Designing an antibody Fv against TonB

The target is the energy transducer TonB from Prevotellaceae, whose residues appear below without a chain label: MRTITTTSSQGKSLDEVEVISKDAIAPKFMGNQDFGAFLMWIGNHLEYPSGHENEDARVVVAFTISNEGTITDIQILQEPSNPQFGQQVVKLLKQCPRWAPGRLASGKPTDIRYTLPIRFSKTRK

The starting Fv has VH and VL chains, each numbered sequentially: VH: EVQLVQSGAEVKKPGESLKISCQAFGYNPKNSYMEWIRQMPGQGLEWIGLIRPADSDTNYNENFKGQATLSADKSSSTAYLQWSSLKASDTAMYFCARELPIYLLFDTLIYWGQGTMVTVSS VL: DVVMTQTPLSLPVTPGEPASISCTSGQSLVDSEGDTLLHWYLQKPGQSPKLLIYKVSNRFSGVPDRFSGSGSGTDFTLKISRVEAEDVGVYFCSQGVDKAYTFGQGTKLEIK

This is the structural model for those sequences.
């Protein structure tokens, strides 16, 4: 039985999901776009909770891109005491456009699970 | 579909002032910074400074303090670069650029305006 | 300010051949979260710069896999495994650790 997990972007390209399968094809955002396009989509659509725009927050979210290309099993792994930041992340992910699912070497679609750190930052450089 | 549109090219004389604009379209993160970078002809990139339009939080490259002034009008999603007392050596392409406030891409300049050419000649 | 030094400054390459660009910083680019804030941009002729590689080795959206980044500490490398005509332009490394962007001088890649 394979354990399918992914690393954060800290170590490798997010299109290289080692734990999925060494021969697997990664999911494609909106059918044909890489994980970086998904990150841009998050950045362009993620909103601060109203009234908290000057707060720093770190949210770590786990989610599955299903074998049908939808985001399922959204789980907040880490968040600040204010739950509104995690709520904004979940709200956004539920609105995510469809993906082309990941595929095993056989060509069969498979579920792929990601862990993604997201930072709301007002901290200046 | 995010787009930064800058004001048109300008021809100036030494001693004149400059005010150029950068307007953002298709994008609504209130806490992201707008950055300004210049490029003298045939040369590299120089960071001028940054401003967050939501609260006018600014920081400047020390080399340009006293010359550059950044401002913003959050109601129109427009940032401005002002430059006092231009010199011929200020002839450059001036870019606005914007980062995303997402940790994975923090401190990266994702969106760039088309540039505003400013020519300062006597 | 953190000084960023690129070599070479001019890089003529035959199409299909590899290319390598070095960037050296005057100090460590690791931030308080453990991330290394070294990025690469490409400015094609007549265009604004575009992000290629972020945080040393991560290819940005739409960047072909012939581009790769590596390095640690203060020494970093951008590699192009097989140069194509569309890769012509000026490559810049940058850093964001010291609360101000600084850029390397640029490396002009040309087809010879």
């Amino acid at each position: 039985m394979r354990t399918i997990t992914t690393t954060s972007s800290q170590g490798k390209s997010l299109d290289e999901v080692e734990v999925i399968s060494k021969d697997a094809i990664a999911p494609k955002f909106m059918g044909n776009q890489d994980f970086g396009a998904f990150l841009m989509w998050i950045g362009n659509h993620l909103e601060y909770p109203s009234g908290h725009e000057n707060e720093d927050a770190r949210v770590v979210v786990a989610f599955t891109i299903s074998n049908e290309g939808t985001i399922t099993d959204i789980q907040i792994l880490q968040e600040p005491s204010n739950p509104q930041f995690g709520q904004q992340v979940v709200k956004l992910l539920k609105q995510c456009p469809r993906w082309a699912p990941g595929r095993l070497a056989s060509g069969k679609p498979t579920d792929i699970r990601y862990t993604l750190p997201i930072r709301f930052s007002k901290t200046r450089k | 579909e995010v787009q930064l549109v800058q004001s048109g090219a300008e021809v100036k004389k030494p001693g004149e002032s400059l005010k150029i604009s950068c307007q953002a379209f298709g994008y609504n993160p209130k806490n992201s910074y707008m950055e300004w970078i210049r490029q003298m002809p045939g040369q590299g990139l120089e960071w001028i400074g940054l401003i967050r339009p939501a609260d006018s939080d600014t920081n400047y490259n020390e080399n340009f303090k006293g010359q550059a002034t950044l401002s913003a009008d959050k109601s129109s999603s427009t940032a401005y670069l002002q430059w006092s007392s231009l010199k011929a050596s200020d002839t450059a392409m001036y870019f606005c650029a914007r980062e995303l406030p997402i940790y994975l891409l923090f401190d990266t300049l994702i969106y760039w305006g088309q540039g505003t050419m400013v020519t300062v000649s006597s | 300010d953190v000084v960023m030094t690129q070599t070479p400054l001019s890089l003529p390459v035959t199409p299909g051949e590899p290319a390598s660009i070095s960037c050296t910083s005057g100090q460590s680019l690791v931030d308080s979260e453990g991330d290394t804030l070294l990025h690469w941009y490409l400015q094609k002729p007549g265009q604004s710069p575009k992000l290629l590689i972020y945080k040393v080795s991560n290819r940005f959206s739409g960047v072909p896999d012939r581009f790769s980044g590596s390095g640690s500490g203060t020494d970093f490398t951008l590699k192009i495994s097989r140069v194509e005509a569309e890769d012509v332009g000026v490559y810049f490394c940058s850093q964001g650790v010291d609360k101000a962007y600084t850029f390397g001088q640029g490396t002009k890649l040309e087809i010879k």

All structures and binding outcomes here are computer predictions, not measurements.

Problem: Round 1 puts glutamine in place of VL Asn58 and glycine in place of VL Ser61, both in CDR-L2. VL Asn58 has no lasting contact, while VL Ser61 hydrogen-bonds to Asp34 and lies against helical Gly36 and Ala37. If only predicted gains are worth building, does this qualify?

Solution: It doesn't; predicted binding falls, and the variant cannot be placed reliably. Losing the serine's hydroxyl may remove an anchor.

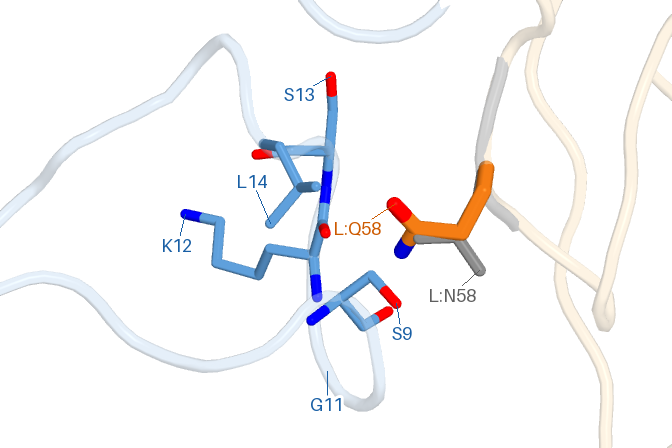
Glutamine in place of VL Asn58, overlaid on the earlier pose near Gly11, Lys12 and Ser13, with the old side chain gray, the new orange and the target blue. Each close-up shows one of several predicted models, with close polar atoms joined by dashes; the text follows the consensus of the predictions, so the two can differ.

Problem: Round 2 tries asparagine in place of VH Tyr103, which grazes the Pro117–Arg119 strand, and glycine in place of VH Asp107, which lacks steady contacts. Do these CDR-H3 substitutions make the modelled binder stickier?

Solution: Yes, stickier, and this becomes the working design. The pose shifts, VH Asn103 meets Ser121, and VL Asp35 pairs with Arg119. Smaller side chains may let the loop settle closer.

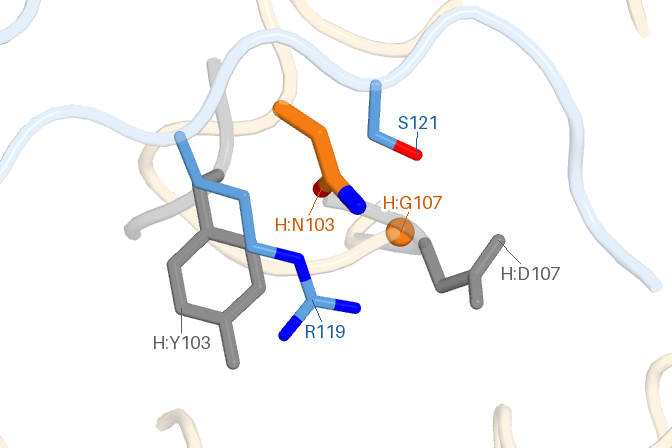
Asparagine in place of VH Tyr103 and glycine in place of VH Asp107, near Arg119 and Ser121, with the old binder overlaid on the new pose.

Problem: Round 3 introduces tyrosine in place of VH Glu35, and asparagine in place of both VH Arg52 and VH Leu104. The originals respectively salt-bridge to Arg124, hydrogen-bond to Asn54, and nestle against Ile42 and Ile118. If built, would this beat the working design?

Solution: Probably not; it is predicted to fall far short, with no dependable pose. Giving up a charge pair, a hydrogen bond and hydrophobic packing together is plausibly too much.

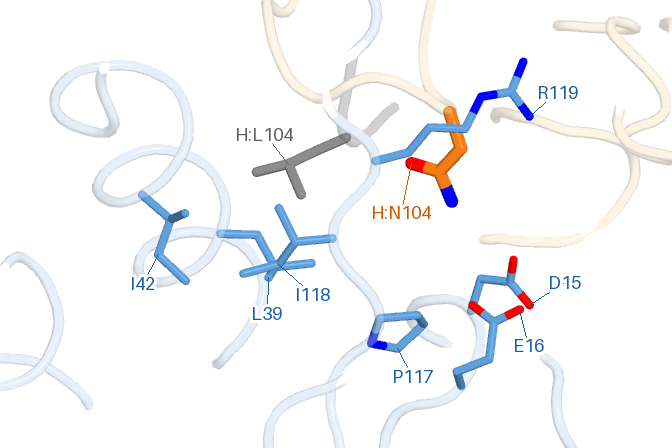
Asparagine in place of VH Leu104, overlaid on the earlier pose near Leu39, Ile42 and Ile118.

Problem: Round 4 uses glycine in place of VH Ile102, methionine in place of VH Leu105 and serine in place of VL Gly96. The isoleucine contacts Leu46, Tyr48 and Phe120, the leucine nothing steadily, and the glycine brushes Arg124. Does predicted binding improve?

Solution: Yes, and all three are kept. In a shifted pose, VH Gly102 hydrogen-bonds backbone to backbone with Arg119, and VH Met105 reaches Leu39 and Met40. Shedding a side chain may let CDR-H3 approach the strand.

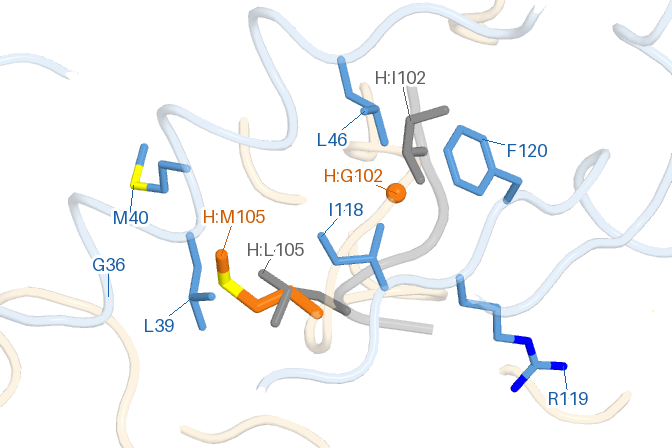
Glycine in place of VH Ile102 and methionine in place of VH Leu105, near Leu39, Met40 and Arg119.

Problem: Round 5 brings tyrosine in place of VH Asn31 (CDR-H1), and leucine in place of both VH Ala54 (CDR-H2) and VH Pro101 (CDR-H3). The asparagine contacts Tyr48 and Glu53, the alanine is unengaged, and the proline skims Gly43 and Arg119. Does predicted binding go down?

Solution: No, it goes up, so these carry forward. VH Tyr31 adds Glu47, VH Leu54 meets Glu53, and VH Leu101 rests on Leu46 and Tyr48. Larger side chains seem to cover this target loop better.

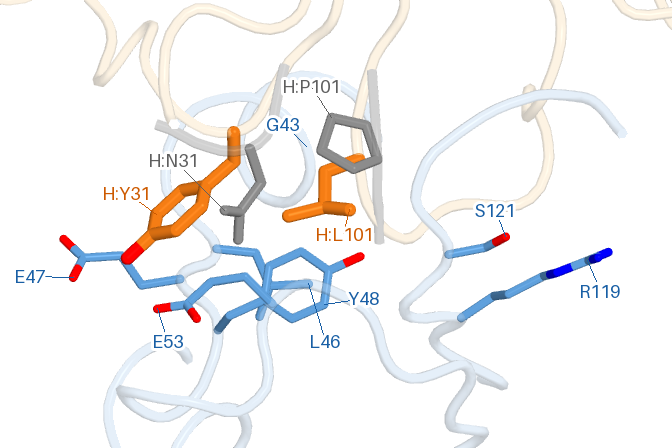
Tyrosine in place of VH Asn31 and leucine in place of VH Pro101, near Leu46, Glu47, Tyr48 and Glu53.

Problem: Round 6 tests glutamate in place of VH Leu101, tyrosine in place of VH Met105 and tryptophan in place of VL Asp31. The leucine lies on Leu46 and Tyr48, the methionine on Leu39, and the aspartate just reaches Arg119. Does this earn a place on a budget reserved for predicted gains?

Solution: It doesn't; predicted binding drops sharply. Both new aromatics find contacts, but VH Glu101 hardly engages, and VH Glu35 loses Arg124. A carboxylate probably suits the hydrophobic patch poorly.

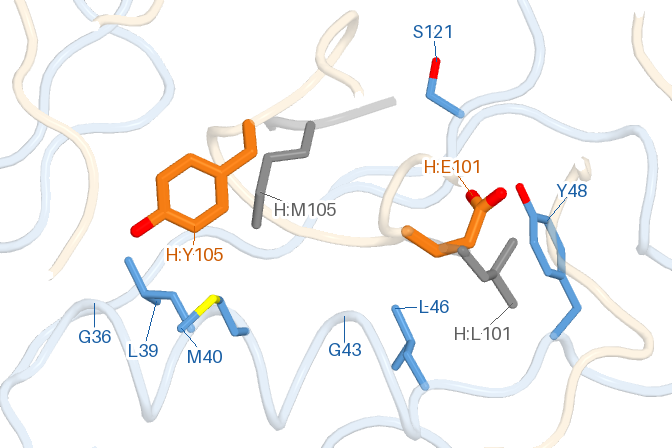
Glutamate in place of VH Leu101 and tyrosine in place of VH Met105, near Leu39, Met40, Leu46 and Tyr48.

Problem: Round 7 puts leucine in place of VH Asn28, and valine in place of both VH Tyr31 and VL Ser61. The asparagine grazes Asn44 and Glu47, the tyrosine covers Glu47, Tyr48 and Glu53, and the serine bonds to Asp34. Is the modelled binder stickier?

Solution: No, much less sticky. VH Val31 misses Glu47, VL Val61 cannot bond to Asp34, and several contacts with Lys122 vanish. These sites likely need polar groups.

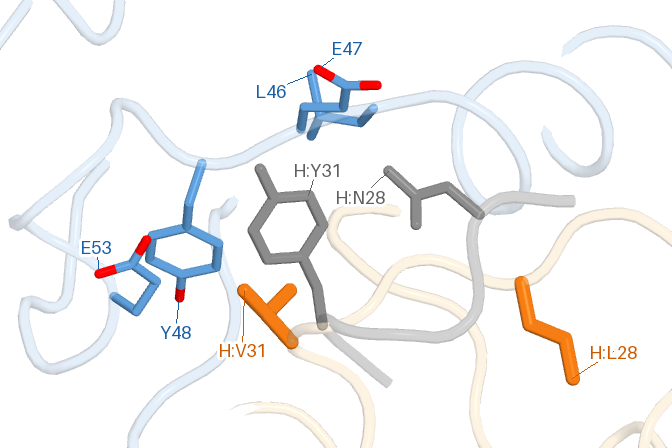
Valine in place of VH Tyr31 and leucine in place of VH Asn28, near Glu47, Tyr48 and Glu53.

Problem: Round 8 tries proline in place of VH Leu101, glycine in place of VL Ser96 and glutamine in place of VL Asp98. The leucine contacts Leu46 and Tyr48, the serine brushes Arg124, and the aspartate's backbone bonds to Arg124. Would this variant outdo the working design?

Solution: Probably not; they are predicted to be about even, so nothing changes. The backbone bond survives, and although VH Pro101 makes only glancing contact, new hydrogen bonds to Glu47 may compensate.

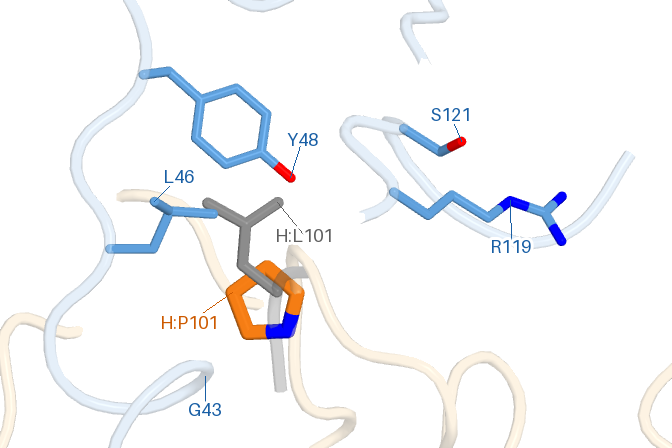
Proline in place of VH Leu101, near Gly43, Leu46 and Tyr48.

Problem: Round 9 introduces serine in place of VH Leu54, leucine in place of VH Arg98 and asparagine in place of VL Lys99. The old leucine touches Glu53, the arginine bonds to Asn44, and the lysine lies on Thr123 while its backbone bonds to Arg124. Does predicted binding improve?

Solution: No, it gets far worse, and no reliable pose emerges. Losing the arginine at the base of CDR-H3 may matter, but the substitutions cannot be separated.

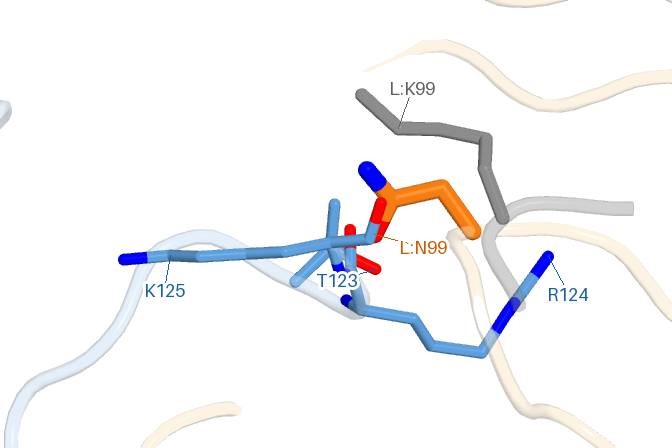
Asparagine in place of VL Lys99, overlaid on the earlier pose near Thr123, Arg124 and Lys125.

Problem: Round 10 uses asparagine in place of VH Tyr33, alanine in place of VH Thr108 and valine in place of VL Lys99. The tyrosine contacts Lys122 and Thr123, the threonine is unengaged, and the lysine holds Thr123 and Arg124. Does predicted binding fall?

Solution: No, it rises, giving a new working design. VH Asn33 bonds to the backbone of Lys122, VH Asp55 gains a salt bridge to that residue, and VL Val99 retains the backbone bond to Arg124. Removing bulk and positive charge may suit this basic tail.

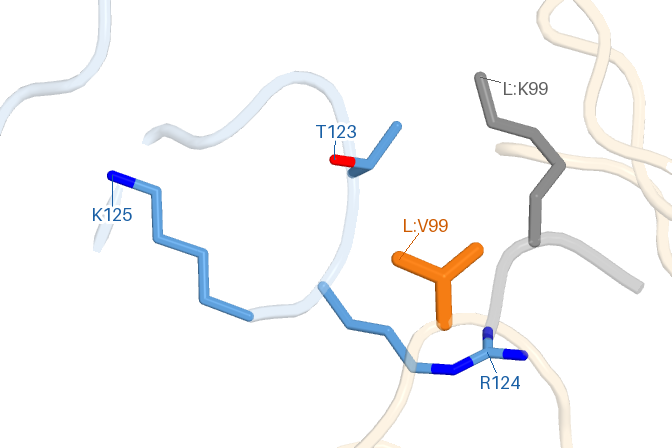
Valine in place of VL Lys99, near Thr123, Arg124 and Lys125.

Problem: Round 11 brings glycine in place of VH Leu50, histidine in place of VH Arg52 and alanine in place of VH Gly102. The leucine skims Arg124, and the glycine bonds to Arg119. The arginine, in CDR-H2, bonds to Asn54 and the Glu53 backbone while lying against like-charged Lys122. With funds only for predicted gains, does this qualify?

Solution: It doesn't; predicted binding is far weaker. The pose shifts, and VH Ala102 keeps its backbone bond, but VH His52 contacts only Lys122. Histidine probably lacks the reach to replace the arginine's bonds.

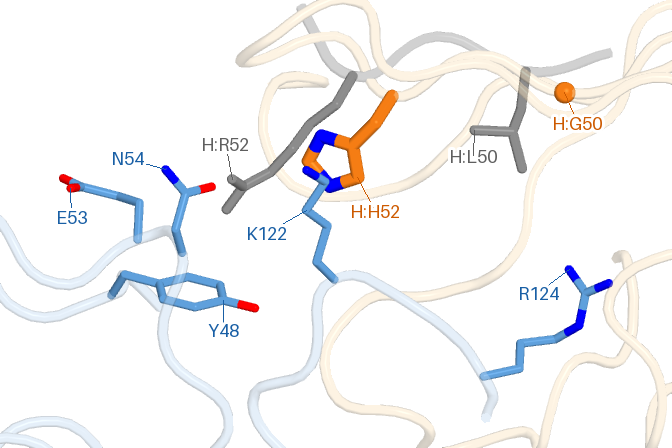
Histidine in place of VH Arg52 and glycine in place of VH Leu50, near Glu53, Asn54, Lys122 and Arg124.

Problem: Round 12 tests methionine in place of VH Arg52, isoleucine in place of VH Leu100 and serine in place of VH Tyr111. The arginine bonds to Glu53 and Asn54, the leucine lies on Met40 and Gly43, and the tyrosine bonds to Asn44. Is the modelled binder stickier?

Solution: No, far less sticky. In an altered pose, VH Met52 touches Lys122 and Thr123 without hydrogen bonds, VH Ile100 misses Met40, and VH Ser111 disengages. Weakening the hold on both helix and loop likely explains it.

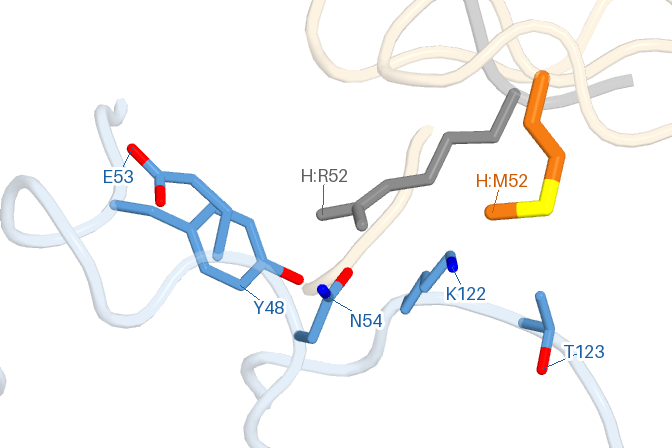
Methionine in place of VH Arg52, near Glu53, Asn54, Lys122 and Thr123.

Problem: Round 13 puts asparagine in place of VH Tyr27, tyrosine in place of VH Arg52 and glutamine in place of VL Asp98. The old tyrosine rests on Asn44, the arginine bonds to Glu53 and Asn54, and the aspartate's backbone bonds to Arg124. If made, would this surpass the working design?

Solution: Probably not; it is expected to fall short. VH Asn27 finds His45 and VH Tyr52 preserves the Glu53 bond, but the Asn54 bond and several links to Arg124 go, which may outweigh the gains.

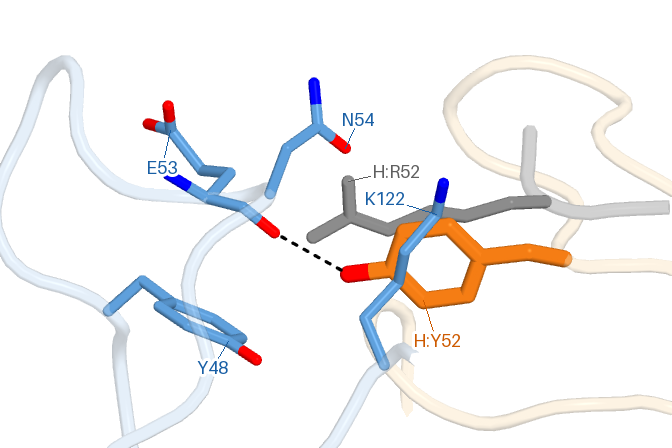
Tyrosine in place of VH Arg52, near Glu53, Asn54 and Lys122.

Problem: Round 14 tries lysine in place of VH Asp57, phenylalanine in place of VH Leu104 and asparagine in place of VH Phe106. The aspartate pairs with Lys122, the leucine sits among Leu39, Ile42 and Leu116, and the old phenylalanine is unengaged. Does predicted binding improve?

Solution: No, it becomes much worse. VH Phe104 keeps the leucine's contacts and adds Ile118, but both VH Lys57 and VH Asp55 lack salt bridges to Lys122. Charge repulsion is a likely contributor.

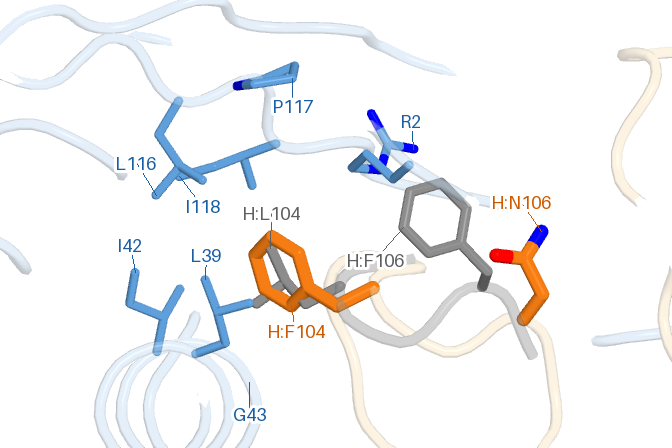
Phenylalanine in place of VH Leu104 and asparagine in place of VH Phe106, near Leu39, Ile42, Leu116 and Ile118.

Problem: Round 15 introduces leucine in place of VH Tyr31, tryptophan in place of VH Leu104 and tyrosine in place of VH Phe106. The old tyrosine bonds to Glu47 and covers Tyr48 and Glu53, the old leucine occupies the Leu39–Ile42–Leu116 patch, and the phenylalanine has no steady partner. Does predicted binding go down?

Solution: Yes, steeply. VH Leu31 keeps only Tyr48. VH Trp104 adds a bond to the Pro117 backbone, but the pose shifts and bonds to Lys122 break, perhaps because the bulky ring displaces the binder.

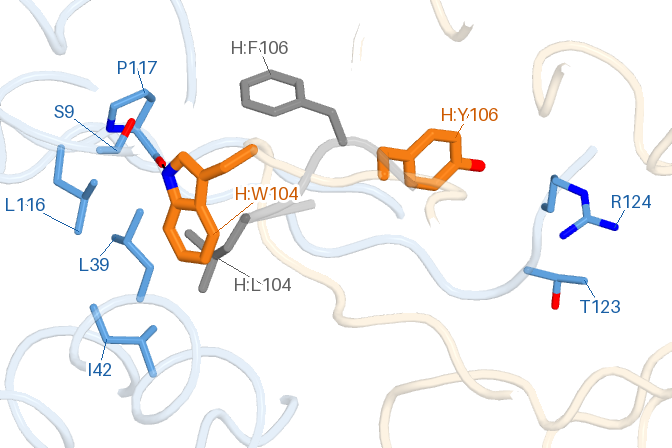
Tryptophan in place of VH Leu104 and tyrosine in place of VH Phe106, near Leu39, Ile42, Pro117 and Thr123.

Problem: Round 16 uses isoleucine in place of VH Met34, valine in place of VH Ile110 and aspartate in place of VL Glu33 (CDR-L1). The methionine lacks steady contacts, the old isoleucine grazes Met40, and the glutamate pairs with Arg58. Does this merit funds set aside for predicted gains?

Solution: It does; predicted binding goes up, and all three stay. VL Asp33 pairs with Arg119 and Lys125, possibly tying strand and tail to the binder together. The VH substitutions show no contact change that explains the gain.

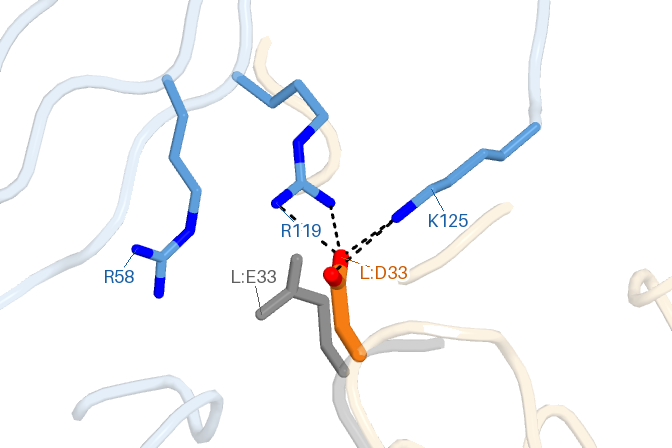
Aspartate in place of VL Glu33, near Arg58, Arg119 and Lys125.

The best design combines rounds 2, 4, 5, 10 and 16, and is predicted with a confident interface to bind far better than the start: VH: EVQLVQSGAEVKKPGESLKISCQAFGYNPKYSNIEWIRQMPGQGLEWIGLIRPLDSDTNYNENFKGQATLSADKSSSTAYLQWSSLKASDTAMYFCARELLGNLMFGALVYWGQGTMVTVSS VL: DVVMTQTPLSLPVTPGEPASISCTSGQSLVDSDGDTLLHWYLQKPGQSPKLLIYKVSNRFSGVPDRFSGSGSGTDFTLKISRVEAEDVGVYFCSQSVDVAYTFGQGTKLEIK

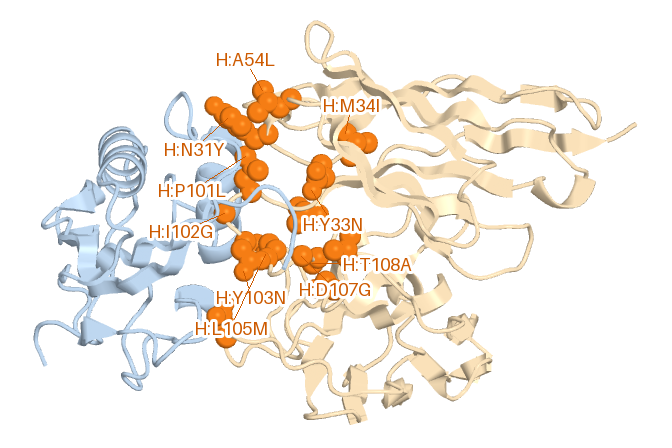
The final complex, with the target pale blue, the binder pale orange and side chains that differ from the start as orange spheres.

Because substitutions came in groups, the lessons about single positions are inferences. The predictions favor a hydrophobic CDR-H3 against the target's helix, with VH Leu100 on Met40 and Gly43, VH Leu104 among Leu39, Ile42 and Leu116, and VH Met105 on Leu39. A small residue at VH 102 appears to let the backbone bond to Arg119.

Around this core, they favor hydrogen-bonding side chains: VL Ser61 for Asp34, VH Tyr111 for Asn44, VH Tyr31 for Glu47 and VH Arg52 for Glu53 and Asn54. The basic strand and tail call for acids, with VH Asp55 and VH Asp57 at Lys122, VH Glu35 at Arg124, and VL Asp33 at Arg119 and Lys125.

The predictions disfavor variants that replace VH Arg52, VH Tyr31 or VL Ser61, put a charge at VH 101 or lysine at VH 57, or swap VH Leu104 for a polar or aromatic residue.